Biochemist: The target is a bacterial peptidylprolyl isomerase, possibly just one domain of it: MQLQIESNKVVSLTYSILDEDGEILEQSNLPISYIHGGQSDLFEKLERALTGKTIGDEVSVTLSPEEGFGQHNPDLTFTDDLENVPEELRYVGAELEAQNASGEVLKFVVSDIGDNQLTVDGNHPFAGKTVTFRVKVAEVRDATAEELSTGQPTTPGQGHTLQ

The starting nanobody, numbered sequentially along its chain, is: QVQLQESGGGVVGPGGSLRLACAFSGRDFDDYIMAWFRQTPGEERDFVAAILWIGGFTSYGDFVEGRFTITRDNAKNTVNLQMNFLKPEDTADYYCAAGNGGLRASDVDYWGQGTQVTVSS

The two are predicted to dock like this:
């Protein structure tokens, strides 16, 4: 008897994220896991579409920026003179990480270089995009009491955030 | 504990200039993104400018249109906003802000008390 996705099930998924043109923005063949009906990190529209599904089912859900990764905020782009930027980072797509004294990490990507200036972007890479999640259910099982207490799956194949 | 104190607000005619300063009291100034926001009565705070702790990286709201310049002095723990070519629309309370958890206004950890800028004809 195949278990159906419902509250207090641990669900493991493989996925692809597509843009409006059908190009793959991200994909993972390594399953991710979450606990359905709790404080999951899944987008609400995606979690609703998974309710009642079972192993082997495929679900496709399109998210607007408001429903998903948010709008692109130009206030989160920063510009400096090119001469102030280390030479190894002077290309579009270069990634910068900065860690503060409390251990929090901020990530930026070089988004533009021109007129002796370099711009970095601190937005999520998918900000401003309408995206489609194509998801395949790889496993459905009952959560253990410990998993329900922590809100986190504890088995191999644990997912990582679709945030 | 971090505290922020703004100064330099006042009344100026259209086309005039003001220089706002923000004094940061506390530890680890050079780990914070420093920013200026402004607010008119009945509205939410609008982003004016920000400066990262690394390099000279700055960001400005669209309405600034090249008229304002944010700078920071890590030796003095200060942030300044040079405001030129002021317009009546720039009239607002201006707030200094410090954040270390993100890049959005909702990520601001500390706010100053504000300083009033009035641009009157």
């Amino acid at each position: 008897m195949q278990l159906q996705i419902e509250s207090n099930k641990v669900v493991s998924l493989t996925y692809s994220i597509l843009d409006e043109d059908g190009e793959i923005l991200e994909q993972s063949n390594l399953p991710i896991s979450y606990i359905h009906g709790g404080q999951s990190d899944l987008f609400e529209k995606l979690e609703r579409a998974l309710t009642g599904k079972t192993i082997g089912d495929e679900v496709s859900v399109t998210l607007s920026p408001e429903e998903g990764f948010g709008q692109h905020n130009p206030d989160l782009t920063f510009t400096d003179d090119l001469e102030n930027v280390p030479e190894e980072l002077r290309y579009v797509g270069a990634e910068l990480e900065a860690q503060n004294a409390s251990g929090e990490v901020l990530k930026f990507v070089v988004s533009d270089i021109g007129d002796n200036q370099l711009t970095v972007d601190g937005n999520h890479p998918f900000a401003g995009k309408t995206v489609t999640f194509r998801v395949k259910v790889a496993e459905v099982r009952d959560a253990t009491a410990e998993e329900l207490s922590t809100g986190q799956p504890t088995t191999p194949g644990q997912g990582h955030t679709l945030q | 504990q971090v505290q922020l104190q703004e100064s330099g607000g006042g009344v100026v005619g259209p086309g005039g200039s003001l220089r706002l300063a923000c004094a940061f009291s506390g530890r680890d100034f050079d780990d914070y993104i420093m920013a200026w926001f402004r607010q008119t009565p009945g509205e939410e705070r609008d982003f004016v400018a920000a400066i990262l702790w690394i390099g000279g990286f700055t960001s400005y709201g669209d309405f600034v249109e090249g008229r304002f310049t944010i700078t920071r002095d890590n030796a003095k723990n200060t942030v300044n906003l040079q405001m030129n070519f002021l317009k009546p629309e720039d009239t607002a309370d201006y707030y200094c802000a410090a954040g270390n958890g993100g890049l959005r206004a909702s990520d601001v950890d500390y706010w100053g008390q504000g300083t009033q800028v009035t641009v009157s004809s």

Structural biologist: All the structures and binding outcomes we discuss come from computation, not measurement.

Biochemist: The first design pairs G101L with S106D in CDR3. The binder's Gly101 grazes target Glu104 and Leu106, while its Ser106 makes no lasting contact. Is the pair expected to enhance or reduce affinity?

Structural biologist: Neither, so the starting sequence remains the working design. Leu101 rests against target Leu106, and Asp106 finds no partner. The added hydrophobic contact brings no evident gain in this combination.

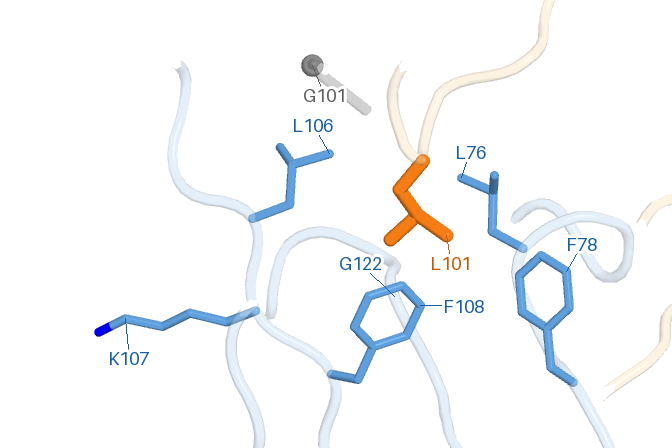
G101L near target Leu106 and Phe108, with the old binder overlaid on the new pose; old side chains are gray, new ones orange and target residues blue. In every panel, a dashed line is a polar contact in that particular model; the text follows the consensus of the predictions, so the two can differ.

Biochemist: Next come D31N and S59Q. Asp31 in CDR1 lies against target Asn100 and Ala101, hydrogen-bonding to the latter's backbone. Ser59 in CDR2 bonds to the backbone of target Asp75 and Thr77 and touches Phe78. Would you expect a looser hold?

Structural biologist: Yes, much looser, and the binder can't be placed reliably. Glutamine may be too long for serine's close backbone bonds, though either mutation could be responsible.

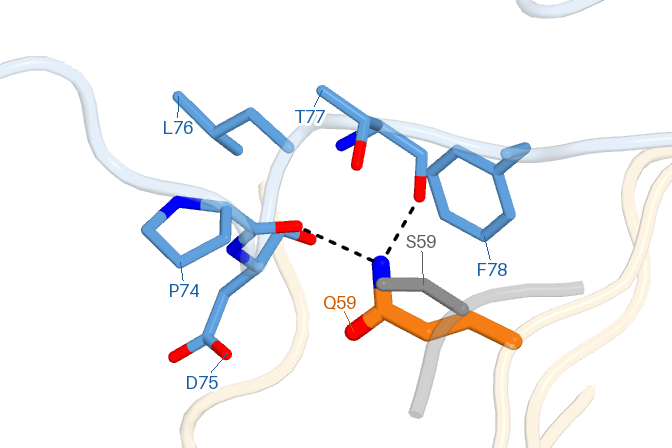
S59Q beside the target stretch from Pro74 to Phe78.

Biochemist: Phe57 in CDR2 sits against target Phe78, Thr79, Asp80, Leu118 and Val120. After F57G, how well does the nanobody bind?

Structural biologist: Probably far less well, with no dependable pose. Glycine removes the whole side chain, presumably leaving a largely hydrophobic patch on the target's strands uncovered.

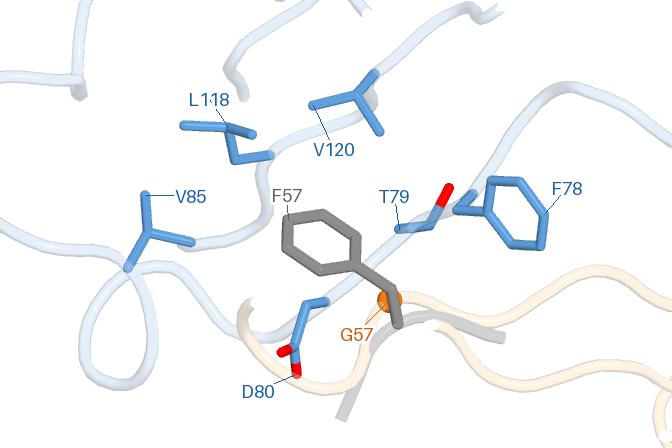
F57G with target Phe78, Leu118 and Val120.

Biochemist: F57M offers that same patch a different hydrophobic side chain. Would it be preferred over the working design?

Structural biologist: No, the working design is predicted to bind better. The loss is clear, though smaller than with glycine, and the pose is uncertain. Flexible methionine may only partly replace a flat, rigid ring.

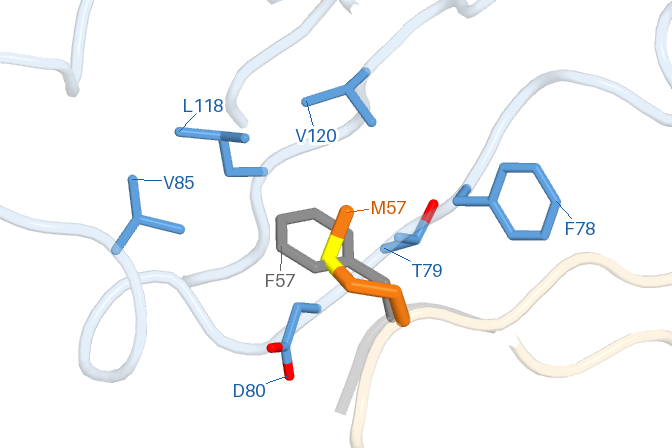
F57M facing target Phe78, Leu118 and Val120.

Biochemist: Leu52, also in CDR2, nestles against target Phe78 and Phe108. What's the predicted verdict on L52P?

Structural biologist: Strongly detrimental, and no convincing complex emerges. Proline has less reach toward those rings and no backbone NH, so it may both weaken the packing and distort the loop.

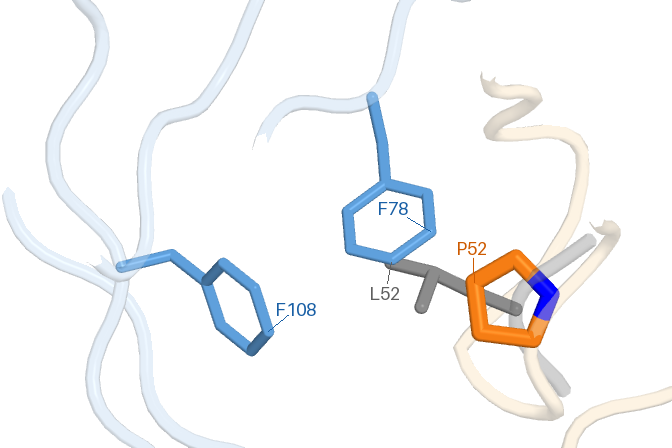
L52P near target Phe78 and Phe108.

Biochemist: Now D31N comes with A50P. Asp31 contacts target Asn100 and Ala101, and Ala50, at the start of CDR2, just brushes target Phe78. Should affinity rise or fall?

Structural biologist: It's expected to fall sharply, with the binder's position unresolved. Proline could disturb the strand leading into CDR2. D31N appears in both this pair and the earlier one, but never alone, so its share is unknown.

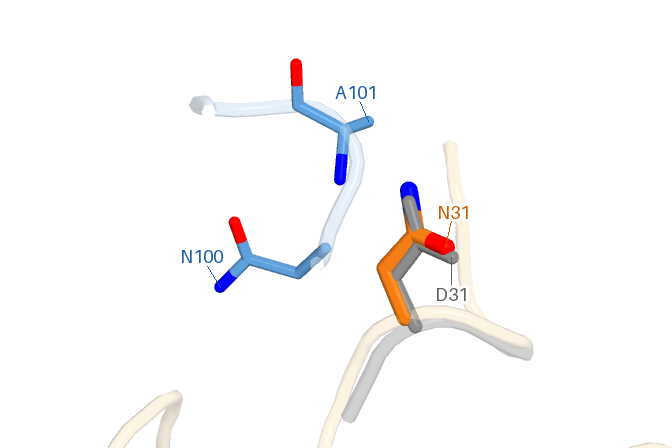
D31N near target Asn100 and Ala101, with the variant laid onto the earlier design's pose.

Biochemist: Take G99S and N100Q in CDR3. Gly99 has no persistent target contact, and the binder's Asn100 uses its backbone to hydrogen-bond to the target's own Asn100. Would you expect the grip to loosen?

Structural biologist: No, it's predicted to tighten, and both mutations enter the working design. Ser99 still has no steady partner, while Gln100 lightly touches target Asn100, Ser102, Glu104 and Leu106. Elsewhere, binder Ile33 now meets target Phe78. The loop may settle differently, but these contacts don't clearly explain the gain or single out either mutation.

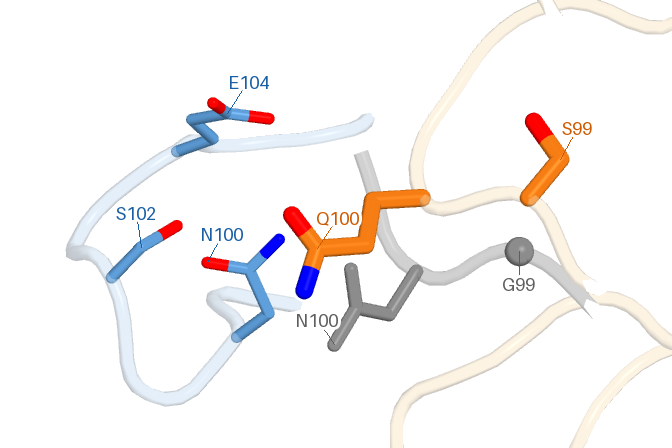
N100Q and G99S with target Asn100, Ser102 and Glu104.

Biochemist: In CDR2, Gly55 skims target Asp80, and Gly56 hydrogen-bonds to it through the backbone. How well does the design bind after G55P and G56I?

Structural biologist: Probably much less well than the working design, and no pose is trustworthy. Glycines allow turn shapes that proline and branched residues resist, so the pair may deform the turn facing Asp80.

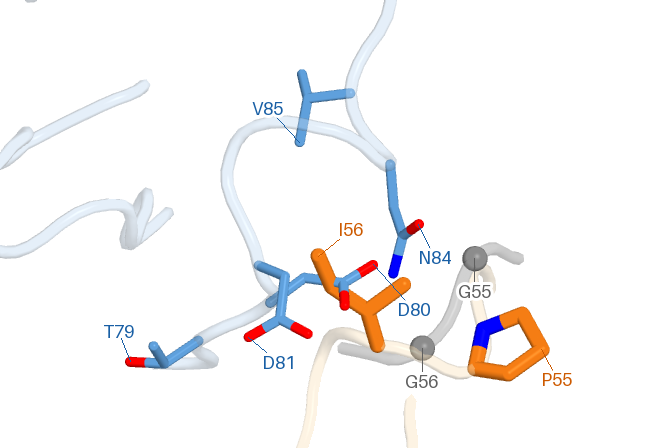
G56I and G55P near target Asp80, with the variant superimposed on the earlier design's pose.

Biochemist: Consider F57N with G101R. Phe57 covers the patch around target Phe78, Leu118 and Val120, while Gly101 now grazes target Leu76 and Leu106. Would this variant be preferred?

Structural biologist: No, the working design is predicted to bind far better, and the variant has no settled placement. Small, polar asparagine seems a poor match for that patch, although a bulky, charged arginine beside two leucines could also contribute.

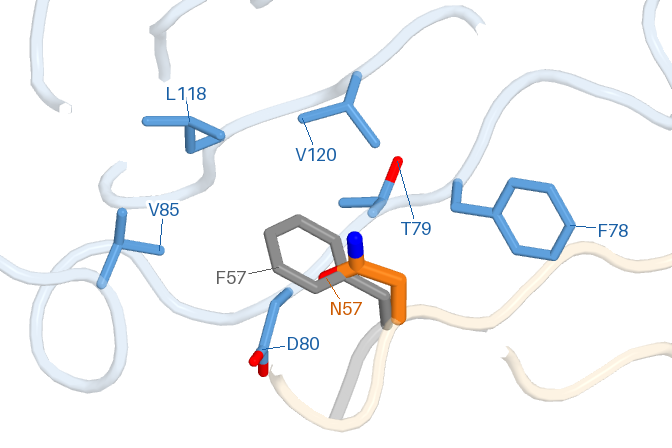
F57N by target Phe78, Leu118 and Val120, with the variant placed on the earlier design's pose.

Biochemist: F57Y adds a hydroxyl to the ring on that patch. It comes with T58Q, where Thr58 shares a backbone-to-backbone hydrogen bond with target Thr79. Your predicted verdict?

Structural biologist: Very detrimental, with the docking left in doubt. The hydroxyl may be hard to bury there, or losing strand-favoring threonine may unsettle the backbone pairing. This design can't separate the two.

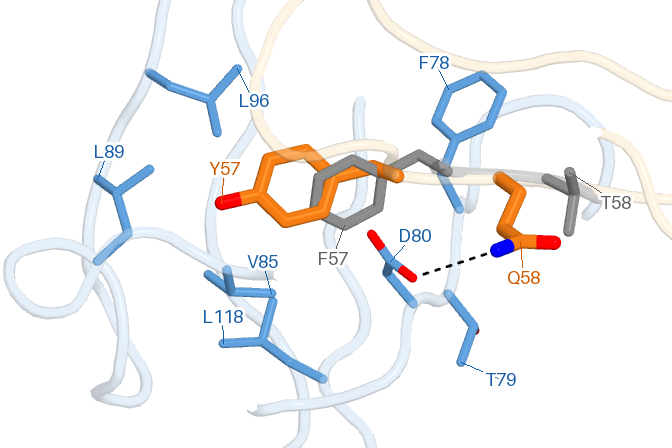
F57Y and T58Q with target Phe78, Thr79, Asp80 and Leu118.

Biochemist: F57M returns at the same patch, alongside R104Q in CDR3. Arg104 currently makes only glancing contact with target Asn73. Is this expected to enhance or reduce affinity?

Structural biologist: To reduce it greatly, with no reliable pose. Methionine already fared worse alone, so the missing ring is a likely contributor. The background has changed too, so we can't assign the larger drop to R104Q.

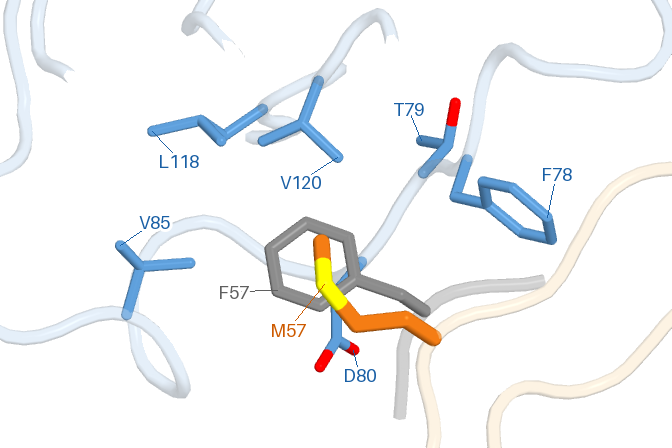
F57M beside target Phe78, Leu118 and Val120.

Biochemist: L52F puts an aromatic ring where leucine meets target Phe78 and Phe108. Would you expect that to loosen the hold?

Structural biologist: Yes, substantially, and the modelled complex is uncertain. Aromatic rings can pack well together, but there may be no room for another here. Taken with the proline result, this suggests leucine's size and shape matter.

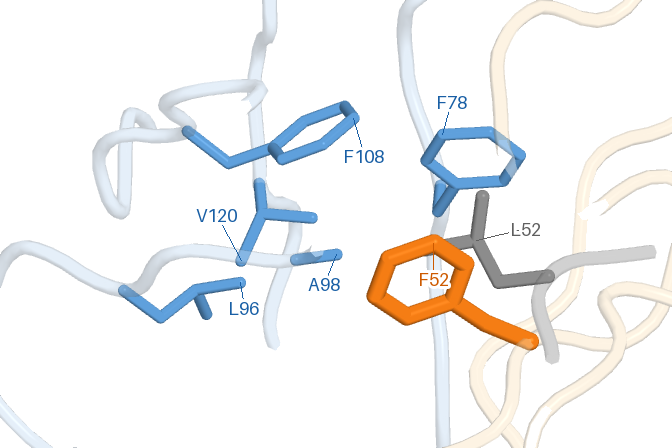
L52F among target Phe78, Leu96, Ala98, Phe108 and Val120.

Biochemist: Back to Ser59, which bonds to the backbone of target Asp75 and Thr77 beside Phe78. How is binding after S59H alone?

Structural biologist: Probably far weaker, with no clear binding position. Histidine can hydrogen-bond, but its ring likely won't fit where a small hydroxyl tucks against the target's main chain.

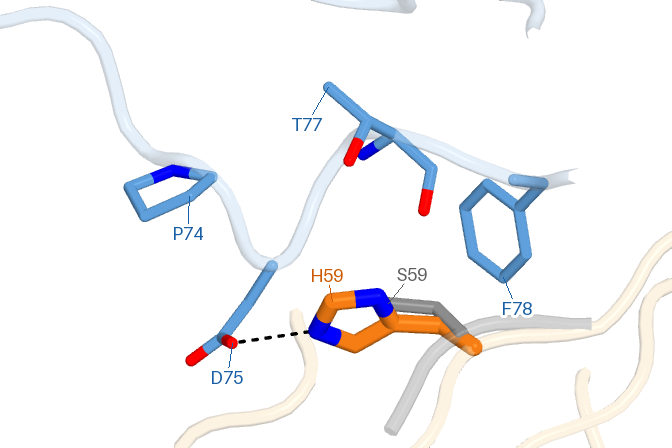
S59H with target Pro74, Asp75, Thr77 and Phe78.

Biochemist: G56V changes only the glycine whose backbone bonds to target Asp80. Would it be favored over the working design?

Structural biologist: No, it's predicted to bind much worse and can't be positioned with confidence. Valine, like the earlier isoleucine, branches close to the backbone and may strain or crowd the turn. Changing this glycine alone is enough for a large loss.

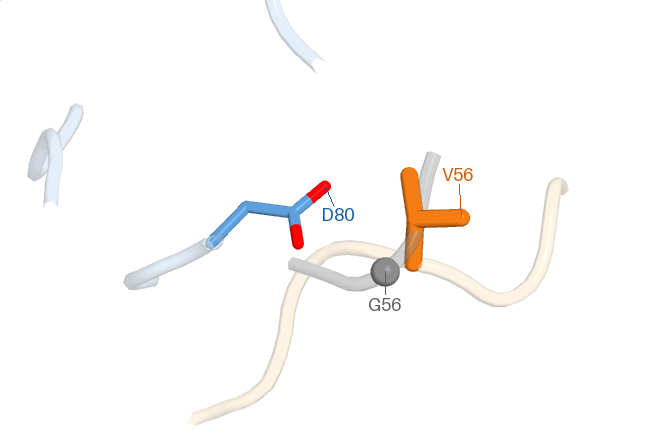
G56V next to target Asp80.

Biochemist: What about I54E with G102K? Ile54 in CDR2 has no consistent target contact, and Gly102 in CDR3 just reaches target Leu76. What verdict do the predictions give?

Structural biologist: Severely detrimental. Neither Glu54 nor Lys102 holds a contact, and the binder loses both Ile33's packing on target Phe78 and Gly56's bond to target Asp80. The new charges may shift the loops, which would explain effects beyond the mutated sites.

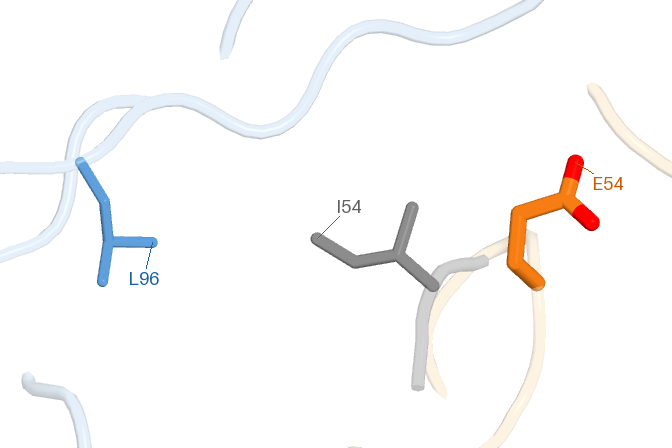
I54E shown with target Leu96.

Biochemist: Next are S59K and L103P. Ser59 makes its bonds to target Asp75 and Thr77, and Leu103 in CDR3 leans on target Asp75, Leu76 and Phe78. Do you expect higher or lower affinity?

Structural biologist: Much lower, without a credible pose. Lysine might seem suited to Asp75, but serine binds that residue's backbone, and a long side chain probably overshoots. Proline may also sacrifice leucine's hydrophobic contacts.

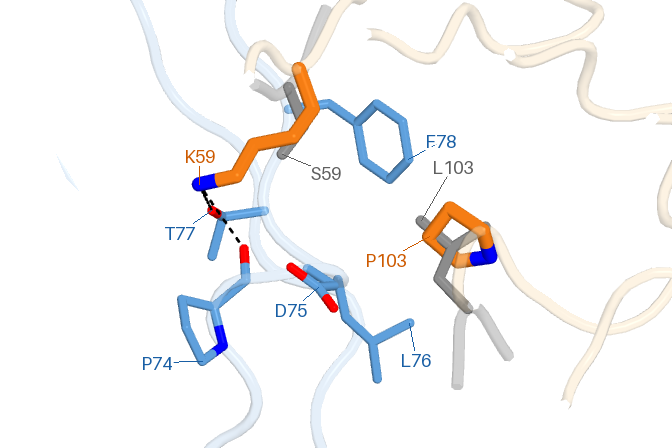
S59K and L103P along target Pro74 to Phe78.

Biochemist: S59D tries a short, charged side chain against the same target backbone. Would you expect the hold to slacken?

Structural biologist: Yes, greatly, and again the placement is unreliable. Aspartate normally can't donate a hydrogen bond and may repel target Asp75. All the replacements at 59 are larger than serine and lack its hydroxyl, which could account for them together.

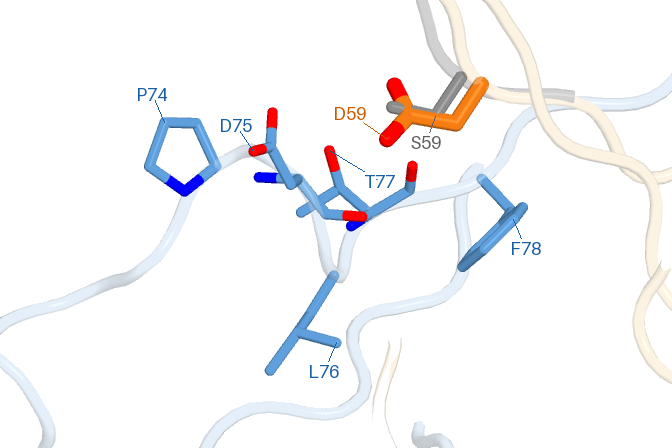
S59D near target Asp75, Thr77 and Phe78.

Biochemist: Trp53 in CDR2 lies against target Ala98 and Leu106. After W53P, how well does the nanobody bind?

Structural biologist: Probably better than before, so W53P joins the working design. Pro53 has no steady target contact, but binder Ile54 now packs against target Ala98, and Gln100 against target Ala101. Binder Ile33 loses its contact with target Phe78. Proline may brace the turn, or removing tryptophan's bulk may let its neighbors approach.

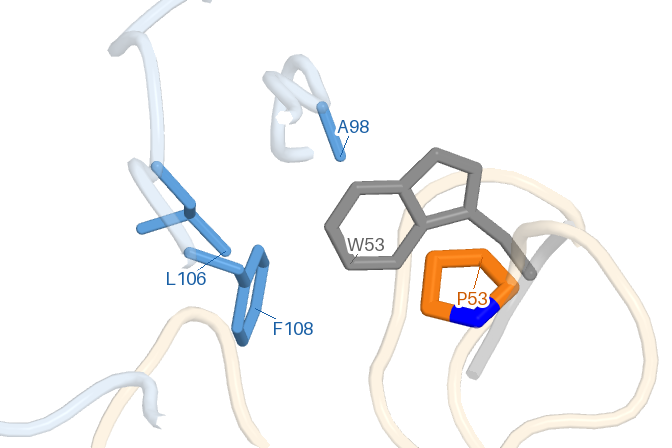
W53P with target Ala98, Leu106 and Phe108.

Biochemist: Which design comes out best overall?

Structural biologist: The one carrying W53P, G99S and N100Q. It's predicted to bind far better than the start, though confidence in its interface is only moderate. Its sequence is: QVQLQESGGGVVGPGGSLRLACAFSGRDFDDYIMAWFRQTPGEERDFVAAILPIGGFTSYGDFVEGRFTITRDNAKNTVNLQMNFLKPEDTADYYCAASQGGLRASDVDYWGQGTQVTVSS

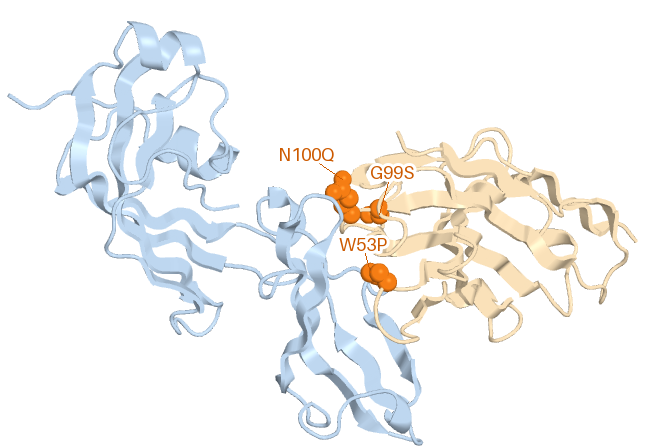
The final complex, with the target pale blue, the binder pale orange and side chains that differ from the start as orange spheres.

Biochemist: So what does this target want from a binder?

Structural biologist: The predictions favor a closely fitted CDR2 around target Phe78. On the binder, that means phenylalanine at 57, reaching target Leu96, Leu118 and Val120, and leucine at 52, against target Phe78 and Phe108. Glycine at 56, the backbone of Thr58 and a small hydroxyl at 59 supply hydrogen bonds along the target's Asp75 to Asp80 stretch. Proline is favored over tryptophan at 53, with hydrophobic Ile54 meeting target Ala98.

Around that core, binder Leu103 covers target Leu76 and Phe78, and framework Phe47 touches target Asp75. Binder Asp31, Tyr32 and Gln100 gather at the target's Asn100 to Ser102 loop, where Gln100, favored together with Ser99, hydrogen-bonds to both ends. None of these outer positions is tested alone.

The predictions argue against losing the ring at 57, reshaping the side chain at 52, putting branched residues at 56, enlarging 59 or charging 54 and 102 together. They favor keeping that fitted core and adjusting the loop residues around it.